A helical minibinder against an archaeal dephospho-CoA kinase

The starting design is an 82-residue minibinder that lays two helices against dephospho-CoA kinase from a Thermoproteota archaeon. The structures and binding effects described here are all computed, not measured.

Target: MTRHALRSVRRRVPGAYRYVMLVGLPGCGKSAVASILRDELGYEVIDMSDLVKEEARRRGRGVDRESLRKTGEELRREMGRSAVAKLVLKKIRELEGEAPRPGYVISGIRNQEEVDEIKAAFGDEAVCVAIHTPKRLRYLRMLRRGRRGFDAPTMEEMERQDRREVEFFRMGEPFILADELIVNSGSLEELRSRALAVVLRIPGG

Starting binder: SEEVRREIRETDRKMQDLLREYRAYARALDRLERDPDASERAKRLIRRRMRELNRQFREAREVLIRLLEQELEEQKEEEERQ

This is the structural model for those sequences.
Amino acid sequence: MTRHALRSVRRRVPGAYRYVMLVGLPGCGKSAVASILRDELGYEVIDMSDLVKEEARRRGRGVDRESLRKTGEELRREMGRSAVAKLVLKKIRELEGEAPRPGYVISGIRNQEEVDEIKAAFGDEAVCVAIHTPKRLRYLRMLRRGRRGFDAPTMEEMERQDRREVEFFRMGEPFILADELIVNSGSLEELRSRALAVVLRIPGG
Amino acid sequence: SEEVRREIRETDRKMQDLLREYRAYARALDRLERDPDASERAKRLIRRRMRELNRQFREAREVLIRLLEQELEEQKEEEERQ
């Protein structure tokens, strides 16, 4: 029996959101929530930045910051502000063609047009979840990840990136308009419980 | 406390200054590596200074981590006294 065969026994949970979009500032815990849904519910994780990297490579580029910025600009010019969401939809169709999945986590939402695109495709099976971690705790978590001194940002640099996410990418709109909110300021167990309650539509979380 | 918040700002300023100085030495080293007449001793001295700046940055980051932990704990204790 192959690994693929064993994993294909995971079944959709009736009534759960099948398409879970995550929005939040750097260090808020998006990857932790995605891992919880993958590990507990068998959801497939689609990282939108990985799709931009794949597109950059397809266009003959590397995946350095400047190459990804240029690729993102080209995609938005060619396909609109929901360009990467359209790539997500394509990826989901490909994965469903291989085997059914219980659900999908879409990490890296940056604007409201992306949310609208995905909801137009999947209706009430889709949910947008804002993930909030208080600013100082996000910065503490990001500082703890640094291993080589100058590979960790200063607080000033983290503040500038937060502003860029809101002002340039317009992430504030999908965050404020999200269907659900997860506050990630406590333990991993608290985060797991809340994430599952949201996706399974359990009141009170 | 206000003292902890002041120390956070000061520590982050120190990290910013160290980074700026590190980048200046990195640019100088880059110029010397492209110069076939450049002194190997000069390049070694610059690399040594860059390593020292990296060490000081890591130390400041550890101080900043402890200060942020203290700020968060103080905030939690104040909320519990409500």
């Amino acid at each position: 029996m192959t690994r693929h065969a064993l994993r294909s026994v995971r079944r959709r949970v009736p009534g759960a959101y099948r398409y879970v979009m995550l929005v939040g500032l750097p260090g808020c815990g998006k990857s932790a929530v995605a891992s919880i849904l993958r590990d507990e519910l068998g959801y497939e994780v689609i990282d939108m930045s990985d799709l931009v990297k794949e597109e950059a490579r397809r266009r003959g580029r590397g995946v350095d910051r400047e190459s990804l910025r240029k690729t993102g600009e080209e995609l938005r010019r060619e396909m609109g502000r929901s360009a990467v969401a359209k790539l997500v939809l394509k990826k989901i169709r490909e994965l469903e063609g291989e085997a059914p999945r219980p659900g999908y986590v879409i990490s890296g939402i940056r604007n409201q047009e992306e949310v609208d695109e995905i909801k137009a495709a999947f209706g009430d099976e889709a949910v947008c979840v804002a993930i909030h971690t208080p600013k100082r705790l996000r910065y503490l978590r990001m500082l703890r990840r640094g291993r080589r001194g100058f590979d960790a940002p200063t607080m000033e640099e983290m503040e500038r990136q937060d502003r860029r996410e809101v002002e340039f990418f317009r992430m504030g709109e999908p965050f404020i308009l999200a269907d659900e909110l997860i506050v990630n300021s406590g333990s991993l167990e608290e985060l797991r419980s809340r994430a599952l309650a949201v996706v399974l539509r359990i009141p009170g979380g | 406390s206000e003292e902890v918040r002041r120390e956070i700002r000061e520590t982050d300023r120190k990290m910013q200054d160290l980074l700026r100085e590190y980048r200046a030495y990195a640019r100088a080293l880059d110029r010397l590596e492209r110069d076939p007449d450049a002194s190997e001793r000069a390049k070694r001295l610059i690399r040594r200074r860059m390593r020292e700046l990296n060490r000081q940055f890591r130390e400041a980051r550890e101080v900043l981590i402890r200060l942020l932990e203290q700020e968060l704990e103080e905030q939690k204790e104040e909320e519990e006294r409500q």

Residues numbered above 82 are always the target's, and the rest are the binder's. The binder's second helix runs along a target helix, with Leu64, Ile65, Leu68 and Leu72 covering Leu137, Leu140 and Leu143, while Glu69 and Glu71 pair with Arg144 and Arg136. The first helix, helped by Phe57 and Arg61 from the second, meets the following target loop around Phe150 and Thr154. Asp12 hydrogen-bonds to the backbone of Met155 and Glu156. Each step is compared with the best design so far, the current lead.

Predicted binding under L19F/L72F is severely impaired. Leu19 in the first helix rests on the target's Phe150, and Leu72 in the second on Leu137. With phenylalanines there, no reliable complex emerges. A rigid ring may not fit where leucine does, though either swap could be responsible.

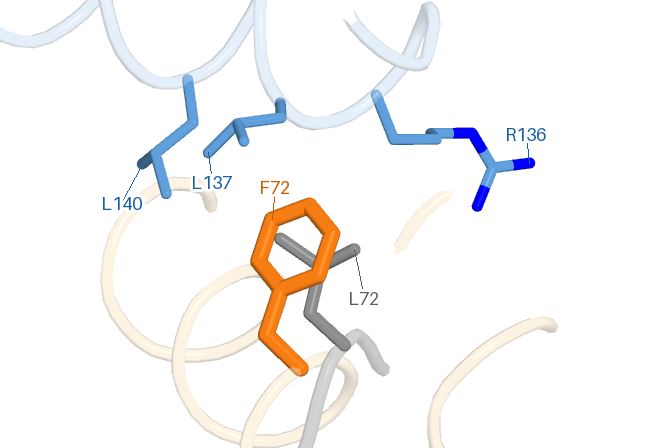
L72F beside target Arg136, Leu137 and Leu140, with the old side chain gray, the new one orange and target residues blue. In every panel, a dashed line is a polar contact in that particular model; the text goes by what most predictions agree on, which may be fewer bonds.

If I46A/N54D goes ahead, the current lead is expected to remain by far the better binder. In the second helix, Ile46 has no lasting target contact and Asn54 lies against Phe150. The variant cannot be placed with confidence. Alanine might weaken the binder's own packing, or aspartate might put an unwelcome charge beside the ring.

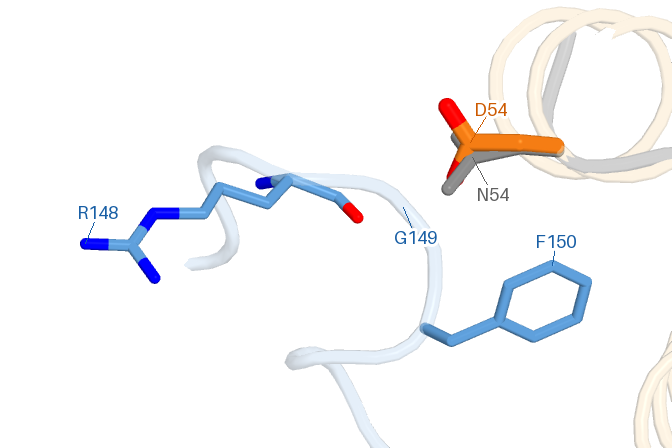
N54D, overlaid on the earlier design's pose, with target Arg148, Gly149 and Phe150.

D12V/R23E/L68V is predicted to be strongly affinity-reducing, and its pose is uncertain. Valine cannot make Asp12's side-chain hydrogen bonds, Glu23 would face its own charge where Arg23 pairs with the target's Glu157, and Val68 has less reach toward Leu140 and Met155. Any of these could contribute.

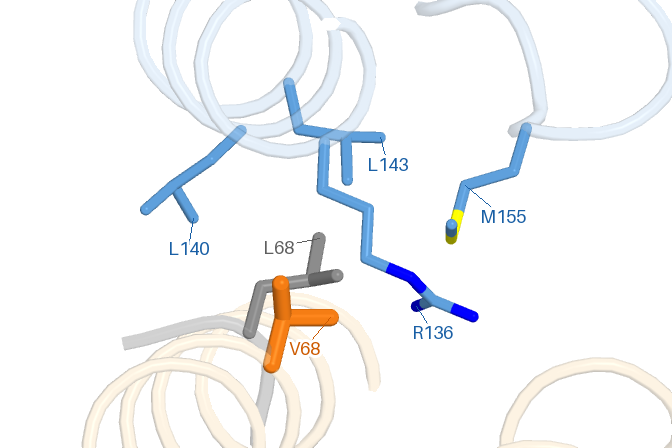
L68V with target Arg136, Leu140, Leu143 and Met155.

As a result of I8L/L19I, computed affinity roughly holds. Leu8 only grazes Met155, which Ile8 sits against, while Ile19 keeps the contact with Phe150. Arg61 gains a hydrogen bond to the backbone of Leu143, but Arg23 loses its salt bridge. Gains and losses may cancel, and the starting design stays the lead.

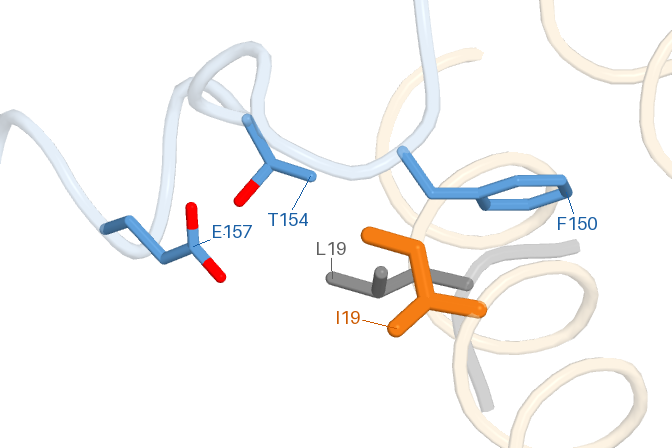
L19I with target Phe150, Thr154 and Glu157.

From what the model says, L19F/F57S/R61L likely diminishes binding greatly. Phe57 covers Gly149, Phe150 and Thr154 in the target loop, and Arg61 pairs with Asp151. Serine gives up the ring and leucine the charge, and no convincing pose remains. L19F has now appeared in two large setbacks, though never alone.

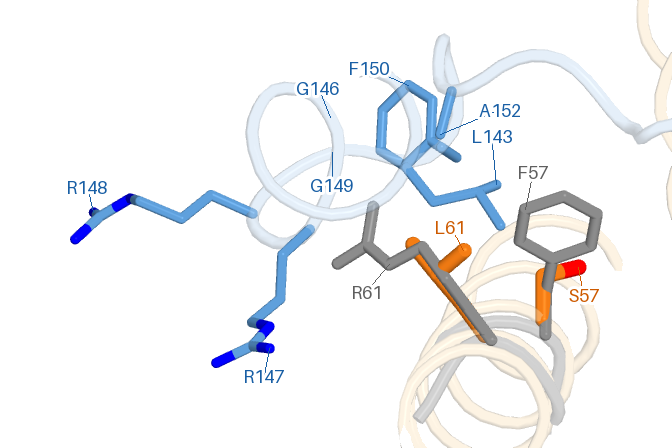
R61L and F57S with target Leu143, Gly146, Arg147, Arg148, Gly149, Phe150 and Ala152.

Once I8A/F57Y is in the sequence, predicted affinity is higher. Tyr57 keeps the ring's contacts and adds a hydrogen bond to the backbone of Ala152, presumably through its hydroxyl, which suits a loop with exposed peptide groups. Ala8 mostly withdraws from Met155, while Asp12 settles against Thr154 and Leu68 against Tyr139. The tyrosine is a tempting explanation, but it is not isolated. Both swaps are carried forward.

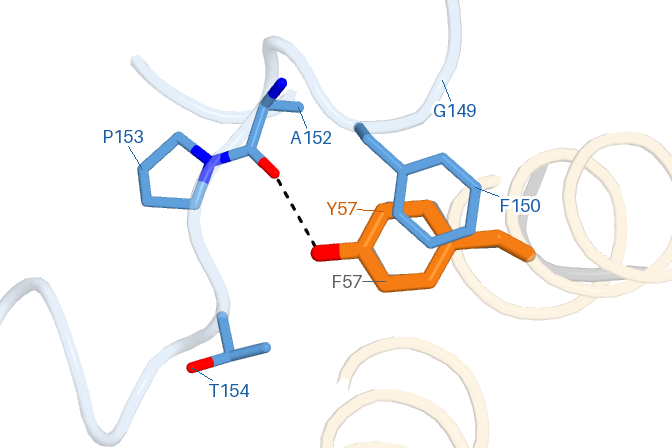
F57Y with target Gly149, Phe150, Ala152, Pro153 and Thr154.

Binding under R23H/E69Q is predicted to be about preserved. His23 lets go of the target's Glu157, and Gln69 stays on Leu140 but leaves Arg144. These salt bridges appear dispensable, perhaps because water competes for exposed charges. The current lead is unchanged.

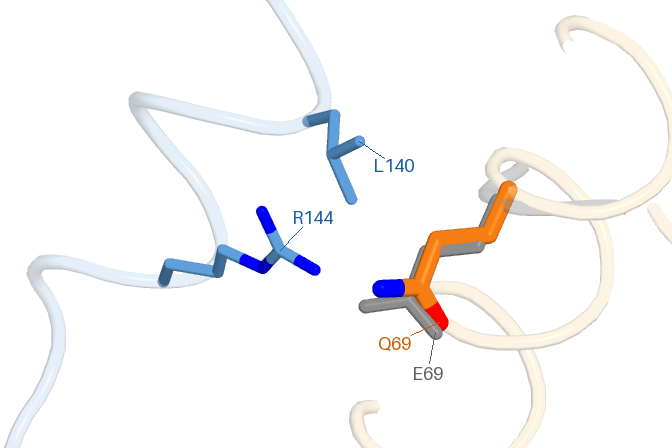
E69Q with target Leu140 and Arg144.

With M15F/E71V, the model expects the current lead to bind far better than the variant, for which it finds no dependable pose. Flexible Met15 lies on the target's Thr154, where a ring may be awkward, and valine cannot replace the salt bridge from Glu71 to Arg136.

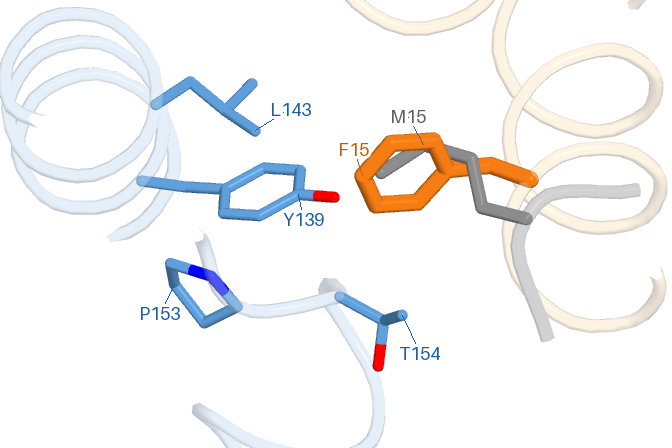
M15F with target Tyr139, Leu143, Pro153 and Thr154.

The model classes A8F/Y57L as heavily affinity-reducing. Phe8 reaches the target's Tyr139 and Met155, but nearby Asp12 loses its packing and its hydrogen bond to Glu156. Leu57 keeps Gly149 and Phe150 while giving up Thr154 and the bond to Ala152. Asn54 finds new hydrogen bonds to the loop backbone, apparently too little compensation for a looser hold around Thr154.

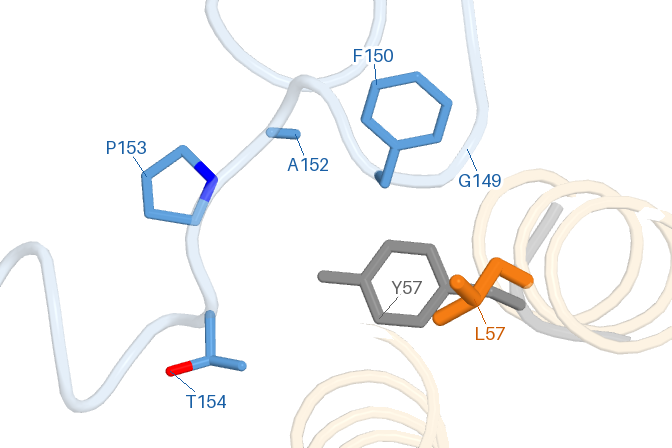
Y57L with target Gly149, Phe150, Ala152, Pro153 and Thr154.

D12E/L72K sharply decreases computed affinity and leaves the binder's placement unresolved. Glutamate keeps Asp12's charge, but its extra carbon may spoil the geometry at the backbone of Met155 and Glu156, where a helix begins. Lys72 brings a positive charge to a position that covers hydrophobic Leu137, close to Arg136. Either is a plausible cause.

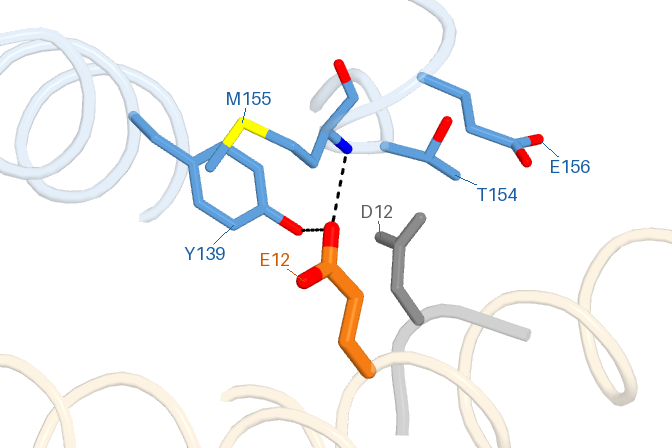
D12E with target Tyr139, Thr154, Met155 and Glu156.

According to the model, A8L/M15R likely weakens binding. Leu8 merely brushes the target's Arg136. Arg15 trades methionine's packing on Thr154 for a hydrogen bond to the backbone of Pro153, and Leu68 shifts from Tyr139 to Arg136. The new bond may not repay the cost of bringing a charge into the interface.

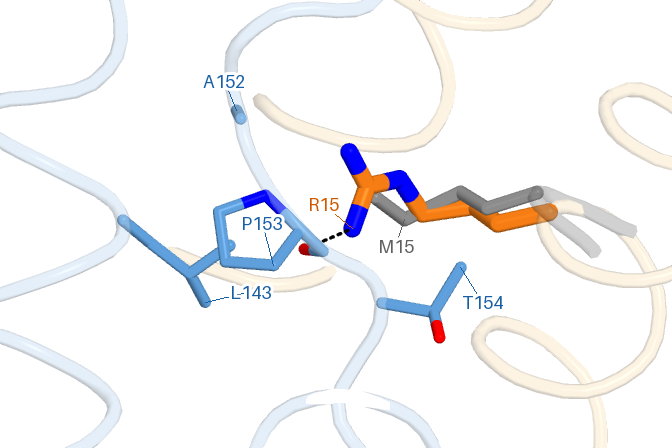
M15R with target Leu143, Ala152, Pro153 and Thr154.

Once V4L/Y22K/R58K is in place, affinity is expected to be higher, although none of the new side chains holds on to the target. Position 4 is out of contact either way, while Tyr22's contact with Phe150 and Arg58's with Gly149 disappear. Leu19 moves from Phe150 to Ala152, and Tyr57 now packs on Ala152 and hydrogen-bonds to the backbone of Pro153. The gain may come from this reseating along the loop. All three swaps join the current lead.

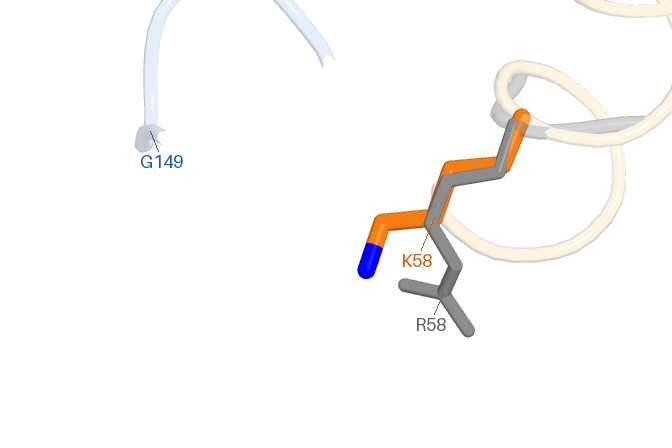
R58K with target Gly149.

Under A24R/D37S, predicted binding is improved. Neither position 24 in the first helix nor 37 in the binder's connecting loop engages the target, before or after, so contacts do not explain the gain. Both swaps are kept.

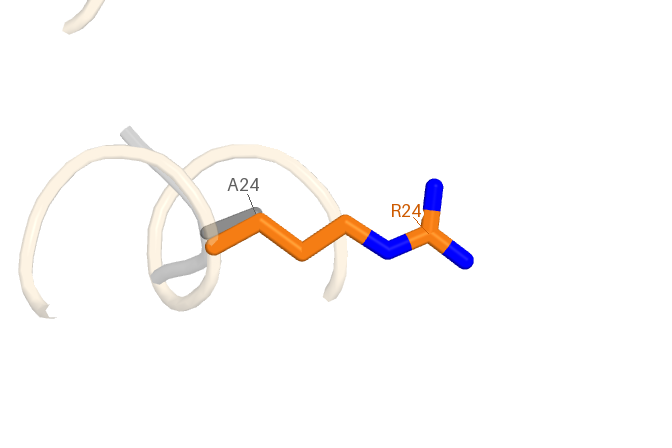
A24R, with no target residue near enough to draw.

If I65V/E69P goes ahead, the current lead should remain much the stronger binder, by prediction. The shorter Val65 loses the target's Leu140, and Pro69 loses Arg144. Since the earlier variant with Gln69 tolerates losing that salt bridge, proline's disruption of the helix or the thinner packing is the likelier cause. Leu19 also slips back to Phe150, and Tyr57 releases Ala152 and Pro153.

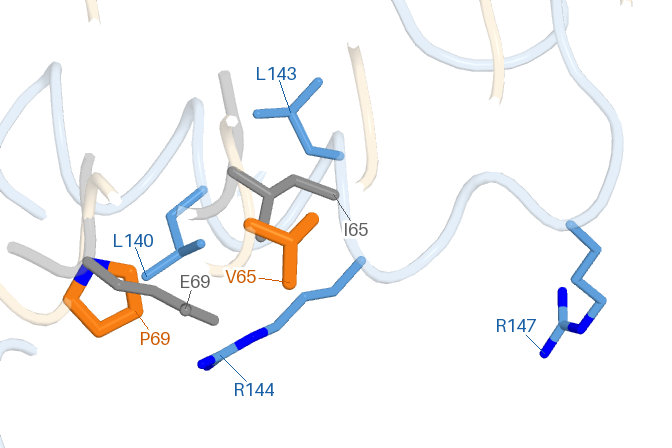
I65V and E69P with target Leu140, Leu143, Arg144 and Arg147.

M15V/Q16M/E69S comes out as strongly affinity-reducing in the model. Val15 still touches the target's Thr154, Met16 keeps Thr154 but trades Glu156 for Glu157, and Ser69 hydrogen-bonds to Arg144 while leaving Leu140. Asp12 ends up near the like charge of Glu156, and the Leu19 and Tyr57 contacts with Ala152 and Pro153 are lost. That wider shift may matter more than the local exchanges.

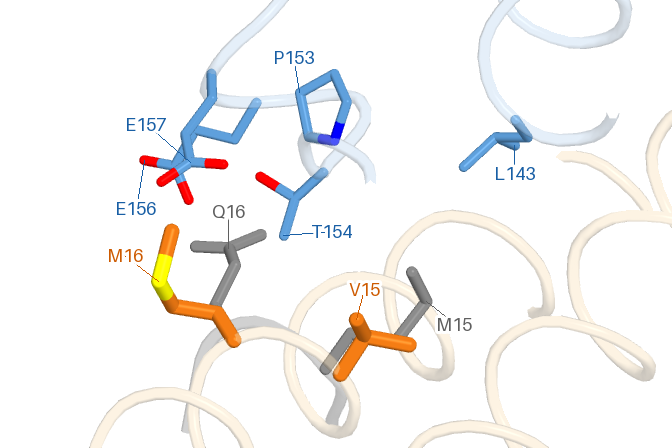
Q16M and M15V with target Leu143, Pro153, Thr154, Glu156 and Glu157.

The best design overall carries V4L/I8A/Y22K/A24R/D37S/F57Y/R58K. It has a confidently modelled interface and is predicted to bind far better than the start.

Final binder: SEELRREARETDRKMQDLLREKRRYARALDRLERDPSASERAKRLIRRRMRELNRQYKEAREVLIRLLEQELEEQKEEEERQ

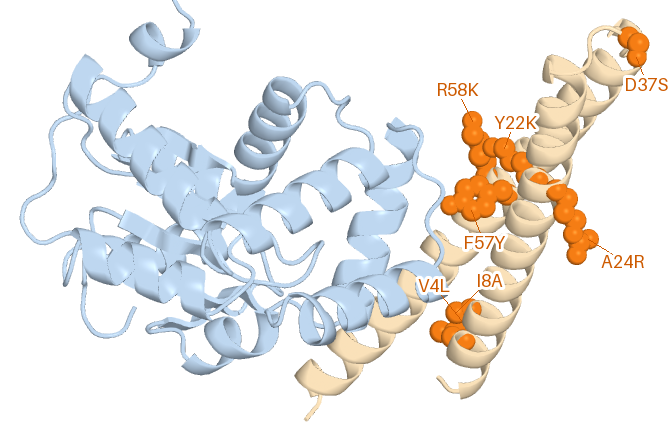
The final complex, target pale blue and binder pale orange, with side chains that differ from the start as orange spheres.

For this target, the predictions favor an unbroken second helix with aliphatic side chains at 64, 65, 68 and 72, covering the target's Leu137, Leu140, Leu143 and Met155. Along the target loop they favor tyrosine at 57, which both packs and bonds to backbone, with Met15 and Gln16 on Thr154 and leucine at 19 on Ala152. The short Asp12 suits the backbone of Met155 and Glu156, and position 8 can stay small. The best design also has Arg61 bonded to the backbone of Gly146, and glutamates at 62, 69 and 71 facing Arg147, Arg144 and Arg136, although the charge at 69 looks optional, as does direct contact with Phe150.

The swaps to avoid are those seen in the predicted losses: phenylalanine at 8, 15, 19 or 72, valine at 15, 65 or 68, a positive charge at 15 or 72, proline within the helix, and replacing Asp12 or the ring at 57. Each was tried alongside other swaps, so these are cautions drawn from combinations.